# Side-chain swaps in a minibinder against an SRPBCC family protein

The target is an SRPBCC family protein from Caulobacterales.

Target sequence: MITNLAPPPGYAPSDPPPLGPARGLVSRVEEAVIERPLSEVVAAVDAARLEDWIDGSGSLPGVRGTCVLRGERFDAPGSRHMVFLTDGTTVVEQVLDKHRGPDGYGFRYQVWDYSTPAAKPLRYGLGAFAYTPLDGGNTHVRWTYAFELRPDRFPGLLGPRLGGWLLKKALLDGAYAQWMRGSLARLKAIAER

Starting binder sequence: GPEDLPPYAYVEYLEKQYQTAKNLATDIRNMYNVVHKHFIEEGGDLELGLRLLKLLKKKLKKAEKRVKIVKKELEEARKKYGIKA

Backbone model:
């Protein structure tokens, strides 16, 4: 991937926050069926740039580009990149784990260091993709995004249950679900070319 | 600072700040609407609902002021440098 983007001057690397217990996270899942065999889907996903399929939706930005912070590219566990969003803000992502085999492909990644004030309530995001083959030669994709709220910010100040419920109802089930569905629809279109 | 950028880059910076400010206000408004629906319209804990709405109203007012300030700055920059929307 070719990029002209670089971290802001004075950027200091930060470690991802420790992962909290699963019960303390709030999540949204979106799914799609890609009408191609797993091997073709994986090849298309590996070749695609985030900006090719994450365009944004409503108040949520798309991806303008990325730059690698650790590793040769954003791929192996431990690799890290900065994501530049269409609203001028940035986030950092790191691959946590990845698996590839005849029965599926998937990986988890952590998102932190949001530069937007709108994300101050979030400690981090935890994303996951799972691609599995279907009978008939198609591929099922499942995309999960989960978030841990900061306890010192609204709505996390309300505790993880009430604060999490508010985040889910006000954001994840509405705008964030739309953003994920739109992104998956574009990824499906790219993989089916 | 940002005002040290070339005119087109400075205007682009302000356009992004404007969009970010609008997004924040929208998020807070959605939270307000969720609280109102659950706690007032659907019969949730009224005391808790009213406290949350008061807090969210204050946060929304602040966010909306920020939107207006950035919008004014953007309009002034466009006029100063002859840059159209």
């Amino acid at each position: 991937m070719i990029t002209n983007l670089a971290p802001p001057p004075g950027y200091a690397p930060s470690d991802p926050p420790p992962l909290g217990p699963a019960r303390g996270l709030v999540s949204r899942v979106e799914e799609a069926v890609i009408e191609r065999p797993l091997s073709e889907v994986v090849a298309a996903v590996d070749a695609a740039r985030l900006e090719d399929w994450i365009d944004g939706s409503g108040s949520l930005p798309g991806v303008r580009g990325t730059c690698v912070l650790r590793g040769e590219r954003f791929d192996a566990p431990g690799s890290r990149h900065m994501v530049f969003l269409t609203d001028g803000t940035t986030v950092v992502e790191q691959v946590l784990d990845k698996h590839r085999g005849p029965d599926g492909y998937g990986f988890r990644y952590q998102v932190w260091d949001y530069s937007t004030p709108a994300a101050k309530p979030l400690r981090y995001g935890l994303g996951a993709f799972a691609y599995t083959p279907l009978d008939g030669g198609n591929t099922h994709v499942r995309w999960t995004y989960a978030f841990e709220l900061r306890p010192d910010r609204f709505p996390g100040l309300l505790g993880p249950r009430l604060g999490g419920w508010l985040l889910k109802k006000a954001l994840l089930d509405g705008a964030y679900a739309q953003w994920m569905r739109g992104s998956l629809a574009r990824l499906k279109a790219i993989a089916e070319r | 600072g940002p005002e040290d950028l070339p005119p087109y880059a400075y205007v682009e910076y302000l356009e992004k700040q404007y969009q970010t400010a609008k997004n924040l206000a929208t998020d807070i408004r959605n939270m307000y609407n969720v609280v109102h629906k659950h706690f007032i319209e659907e019969g949730g804990d009224l005391e808790l609902g009213l406290r949350l709405l008061k807090l969210l109203k204050k946060k929304l007012k602040k966010a909306e002021k920020r939107v207006k300030i950035v919008k004014k700055e953007l309009e002034e920059a466009r006029k100063k440098y002859g840059i159209k929307a």

Nothing here has been measured in the laboratory; all structures and effects on binding are computed predictions.

Round 1. Following K16M, the binder is predicted to bind about as strongly as before. K16, on the binder's first helix, rests against target D87 and G88, close to the like charge of target R64. Methionine removes that charge and keeps only the G88 contact, while binder D27 gains a hydrogen bond to target S59. Any relief from repulsion may be offset by the lost packing. The starting design remains the parent sequence, the best so far and the basis for the next swap.

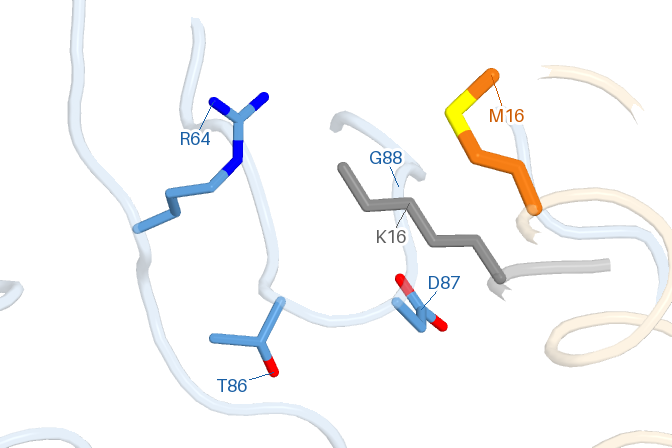
K16M beside target R64, T86, D87 and G88, with the old side chain gray, the new one orange and target residues blue. Only one of the repeated predictions is pictured each time, with dashes for its possible hydrogen bonds; the discussion ignores those that don't recur across predictions.

Round 2. V34E/K59E in the binder is expected to lower affinity for the target. Binder V34 nestles among target W165, L166, K169 and A170, and K59, on the binder's second helix, lies against target F154. The variant cannot be placed reliably on the target. Putting carboxylates against these largely nonpolar surfaces is probably costly, although neither swap can be blamed alone. Both are dropped.

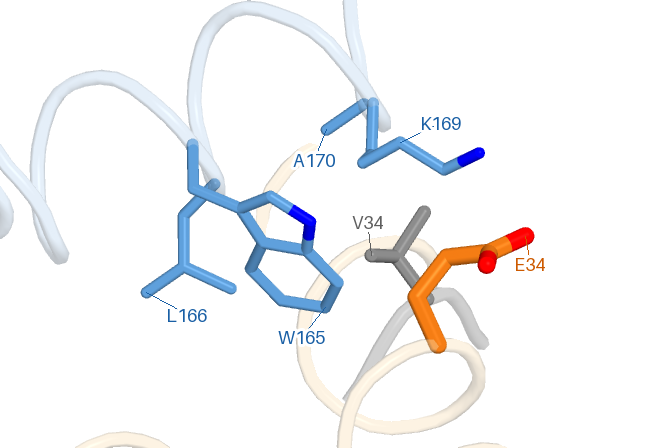
V34E with target W165, L166, K169 and A170.

Round 3. The sequence containing A63M is predicted to bind more loosely. A63, on the binder's second helix, has no lasting contact with the target, and the variant's binding geometry is uncertain. The contacts do not explain the loss, and alanine stays.

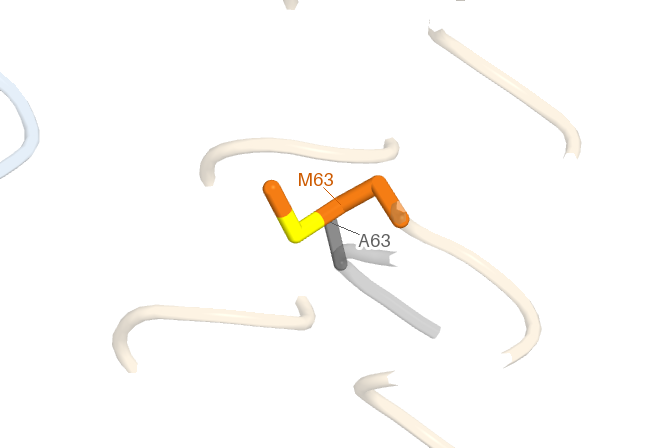
A63M, with no target residue near enough to be drawn.

Round 4. With N23S, modelled binding weakens. N23, on the binder's first helix, lies against S59 in a target loop and hydrogen-bonds to its backbone. The shorter serine may fill this site less well, but there is no dependable model of the complex to show it. The parent sequence is unchanged.

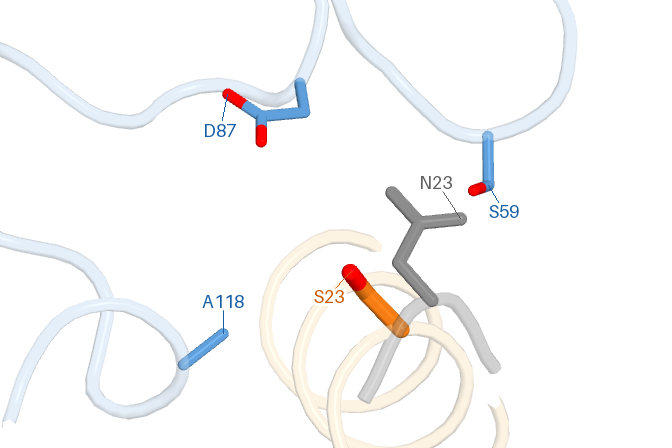
N23S with target S59, D87 and A118.

Round 5. Following K16N/K65A, the binder is predicted to bind far more strongly. Binder N16 sheds the positive charge near target R64 while still touching both D87 and G88. Binder T20 now packs against target D87, and binder D27 hydrogen-bonds to target S59. Position 65, on the binder's second helix, makes no persistent contact as either residue. A compact, neutral amide plausibly suits the polar site at position 16, but charge removal and the D27 bond brought no gain with K16M, and a contribution from K65A cannot be excluded. Both swaps enter the parent sequence.

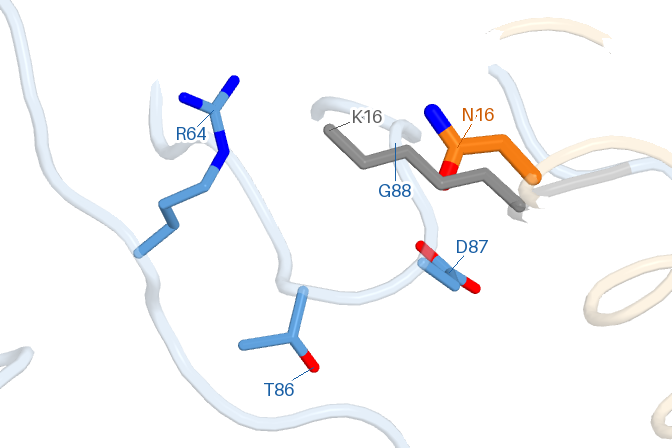
K16N with target R64, T86, D87 and G88.

Round 6. Q19T is expected to raise affinity for the target. On the binder's first helix, glutamine and threonine both lean on the target loop residue D87. The shorter, branched threonine may give up less freedom on binding, though the unchanged contact offers no explanation of its own. The swap is carried forward.

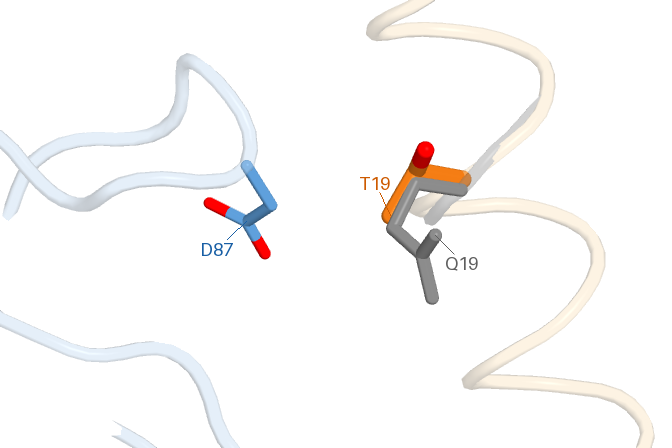
Q19T with target D87.

Round 7. The sequence containing N23S, now made from the updated parent, is predicted to bind much more loosely. Serine keeps the hydrogen bond to the backbone of target S59 but loses asparagine's packing there. Binder T26 also loses touch with S59, and the hydrogen bond from binder D27 disappears. Together with round 4, this suggests that asparagine supplies a fit against the loop that the backbone bond alone cannot replace. N23 stays.

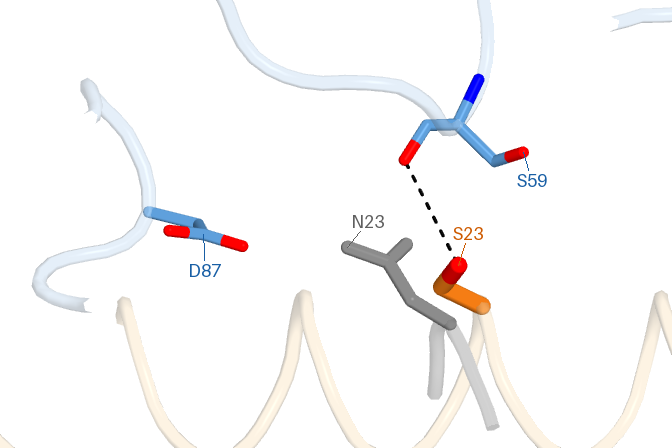
N23S with target S59 and D87.

Round 8. With V70L, computed binding weakens. Neither side chain at this position on the binder's second helix holds a contact with the target, yet the bond between binder D27 and target S59 is lost. The effect is presumably indirect, and the swap is set aside.

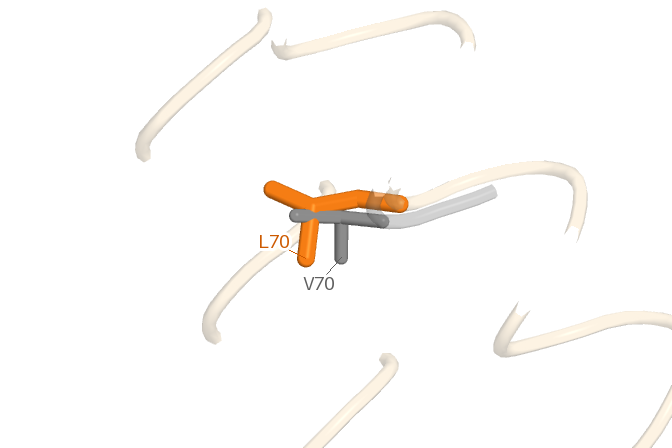
V70L, with no target residue within drawing range.

Round 9. Following N30M/K59L, the binder is predicted to bind far more weakly. N30, on the binder's first helix, only grazes target A170, and methionine finds no stable partner. Binder L59 meets target F154 as lysine did. Meanwhile, binder T26 and D27 both lose their contacts with target S59. Loosening at that loop may contribute, but the effects of the two swaps cannot be separated. Neither is kept.

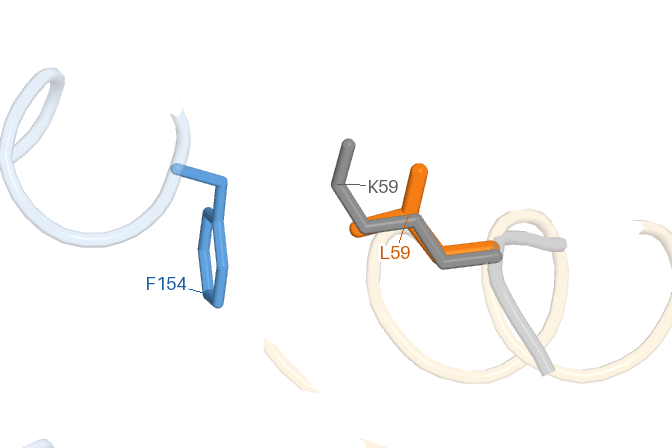
K59L with target F154.

Round 10. D27L is expected to raise affinity greatly. This position on the binder's first helix trades a hydrogen bond to target S59 for packing against A170 and L171 in a target helix. Binder N30 now settles against A170 and hydrogen-bonds to its backbone, while binder T26 leaves S59. Leucine probably gains by covering a nonpolar patch beside which aspartate is costly to strip of water. This variant becomes the parent sequence.

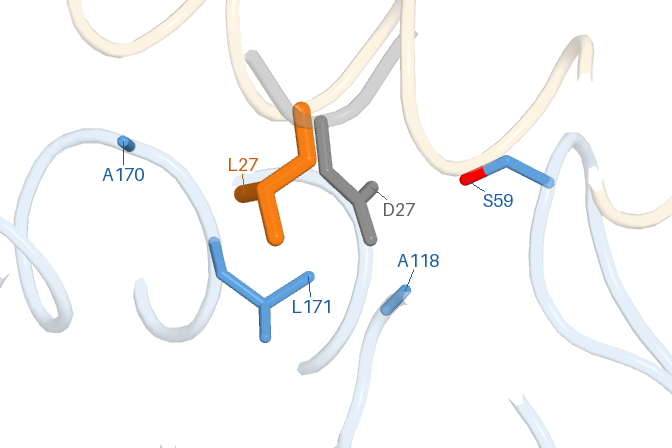
D27L with target S59, A118, A170 and L171.

Round 11. The sequence containing K59I is predicted to bind with roughly unchanged tightness. Isoleucine lies against target F154 just as binder K59 does, which suggests that the contact relies on lysine's hydrocarbon stem more than its charge. The parent sequence keeps lysine.

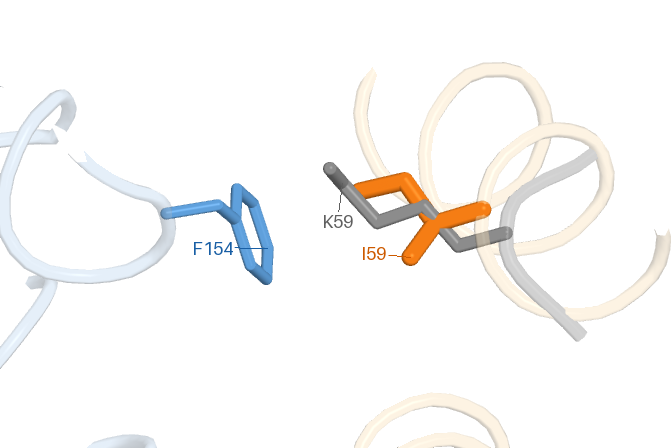
K59I with target F154.

Round 12. With K59F, modelled binding holds about steady. The binder's new phenylalanine also meets target F154 and reaches no further partner. An aromatic ring apparently adds little to what an aliphatic chain provides here, and the swap is not adopted.

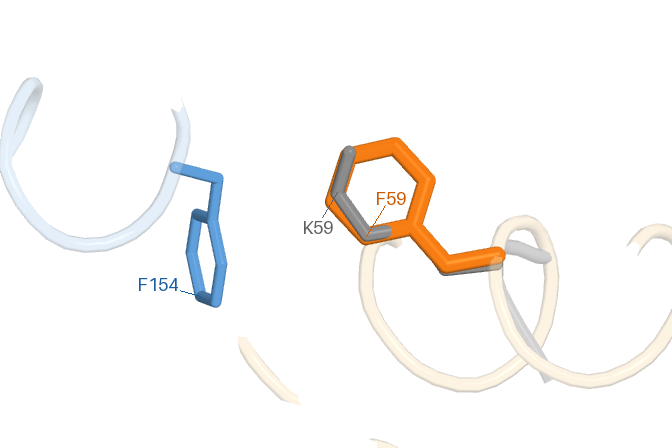
K59F with target F154.

Round 13. Following H38Y, the binder is predicted to bind about as strongly as before. Late in the binder's first helix, histidine and tyrosine each rest against target W165. Either flat ring seems an adequate partner for the indole, and H38 remains.

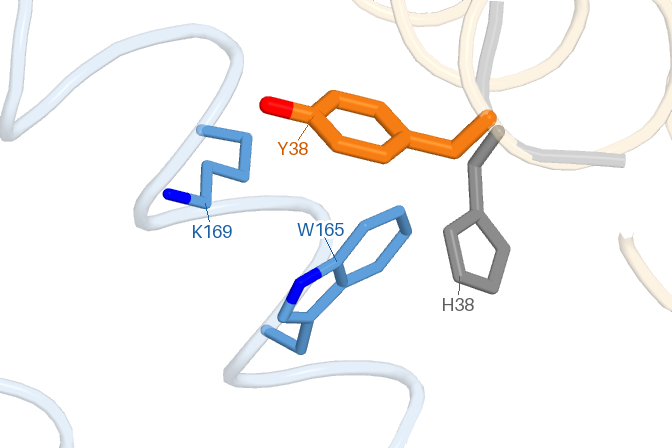
H38Y with target W165 and K169.

Round 14. V34I/V35I is expected to leave affinity essentially intact. On the binder's first helix, I34 retains valine's contacts with target W165, L166, K169 and A170, and I35 still touches L166. Binder F39, however, loses contact with W165. The patch appears to accommodate the extra bulk without net benefit, and both valines stay.

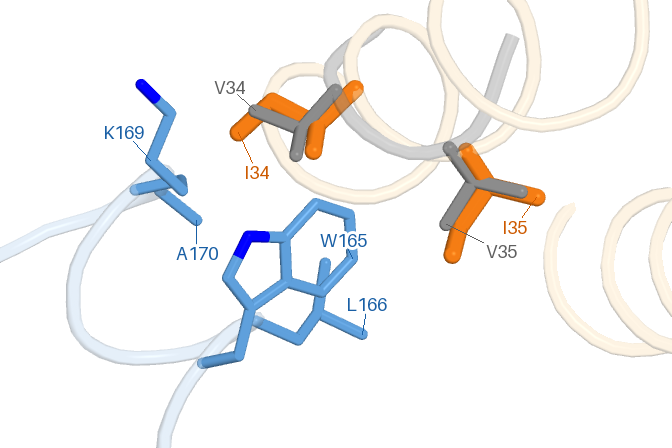
V34I/V35I with target W165, L166, K169 and A170.

Round 15. The sequence containing T20Y is predicted to bind much more loosely. T20, on the binder's first helix, sits against target D87, whereas tyrosine reaches to target P117. Binder L24 loses its packing against P117 and A118, and binder N16 leaves target G88 while gaining a hydrogen bond to the backbone of D87. The large ring probably displaces its neighbours from contacts worth more than the new ones. The swap is dropped.

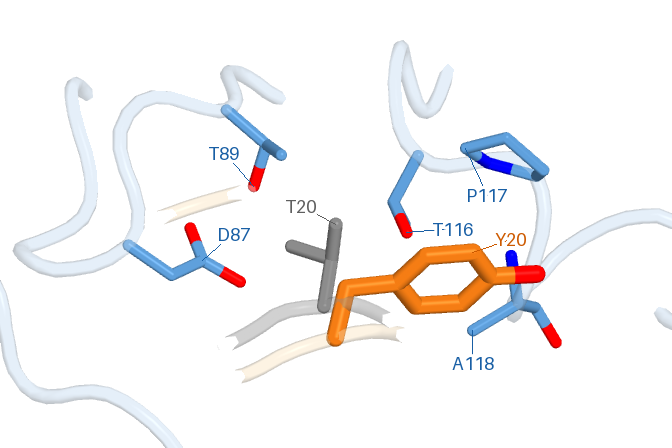
T20Y with target D87, T89, T116, P117 and A118.

Round 16. With N30I, computed binding holds roughly steady. Isoleucine still touches target A170 but cannot make asparagine's hydrogen bond to its backbone, and binder L24 loses contact with target P117. Nonpolar packing may compensate, or the bond may be worth little. The parent sequence stands.

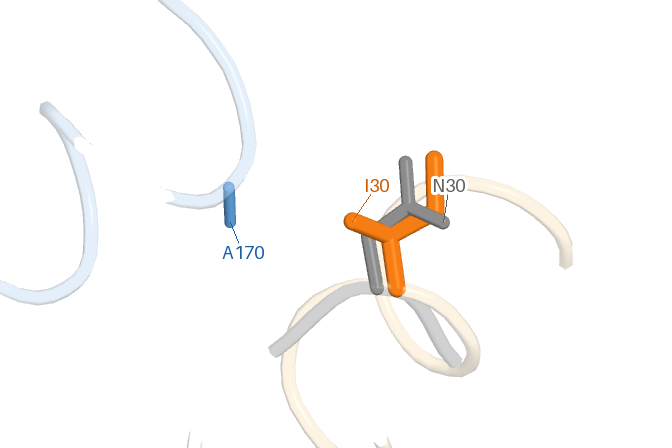
N30I with target A170.

The best design overall is that of round 10, which carries K16N/Q19T/D27L/K65A. It is predicted to bind far more strongly than the starting design, and its interface is modelled with confidence.

Final binder sequence: GPEDLPPYAYVEYLENQYTTAKNLATLIRNMYNVVHKHFIEEGGDLELGLRLLKLLKKKLKKAEARVKIVKKELEEARKKYGIKA

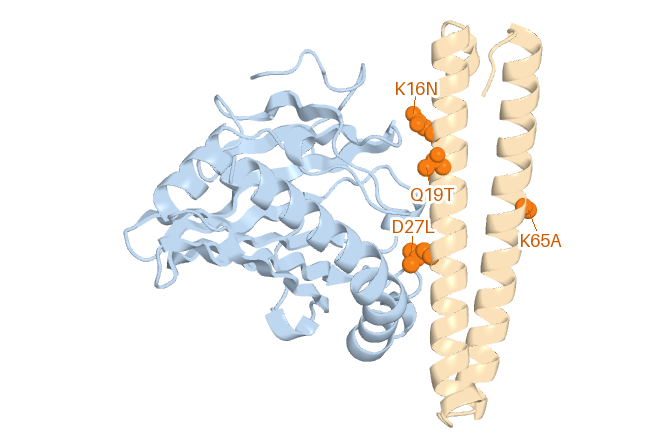
The whole final complex, with the target pale blue, the binder pale orange and the side chains from K16N/Q19T/D27L/K65A as orange spheres.

The predictions favor a binder whose first helix meets the target's loops with compact, neutral, polar side chains. Binder N16, T19 and T20 suit the region around target D87, although N16 was introduced only alongside A65. Binder N23 offers target S59 both packing and a backbone hydrogen bond.

Farther along that helix, the preference turns nonpolar. Binder L24 covers target P117 and A118, and L27, the largest predicted gain from a single swap, covers A170 and L171. Binder M31, V34, V35, H38 and F39 engage the target helix running from W165 to A170. From the second helix, L52 meets target L158, while L55, L56 and K59 meet F154. Several binder positions are tolerant: 30 takes asparagine or isoleucine, 34 and 35 a pair of valines or isoleucines, 38 histidine or tyrosine, and 59 lysine, isoleucine or phenylalanine.

The predictions disfavor a bulky ring at binder position 20, shortening to serine at 23, aspartate at 27, and the combinations V34E/K59E and N30M/K59L. They also disfavor A63M and V70L, so a position without a target contact is not necessarily free to take a larger side chain.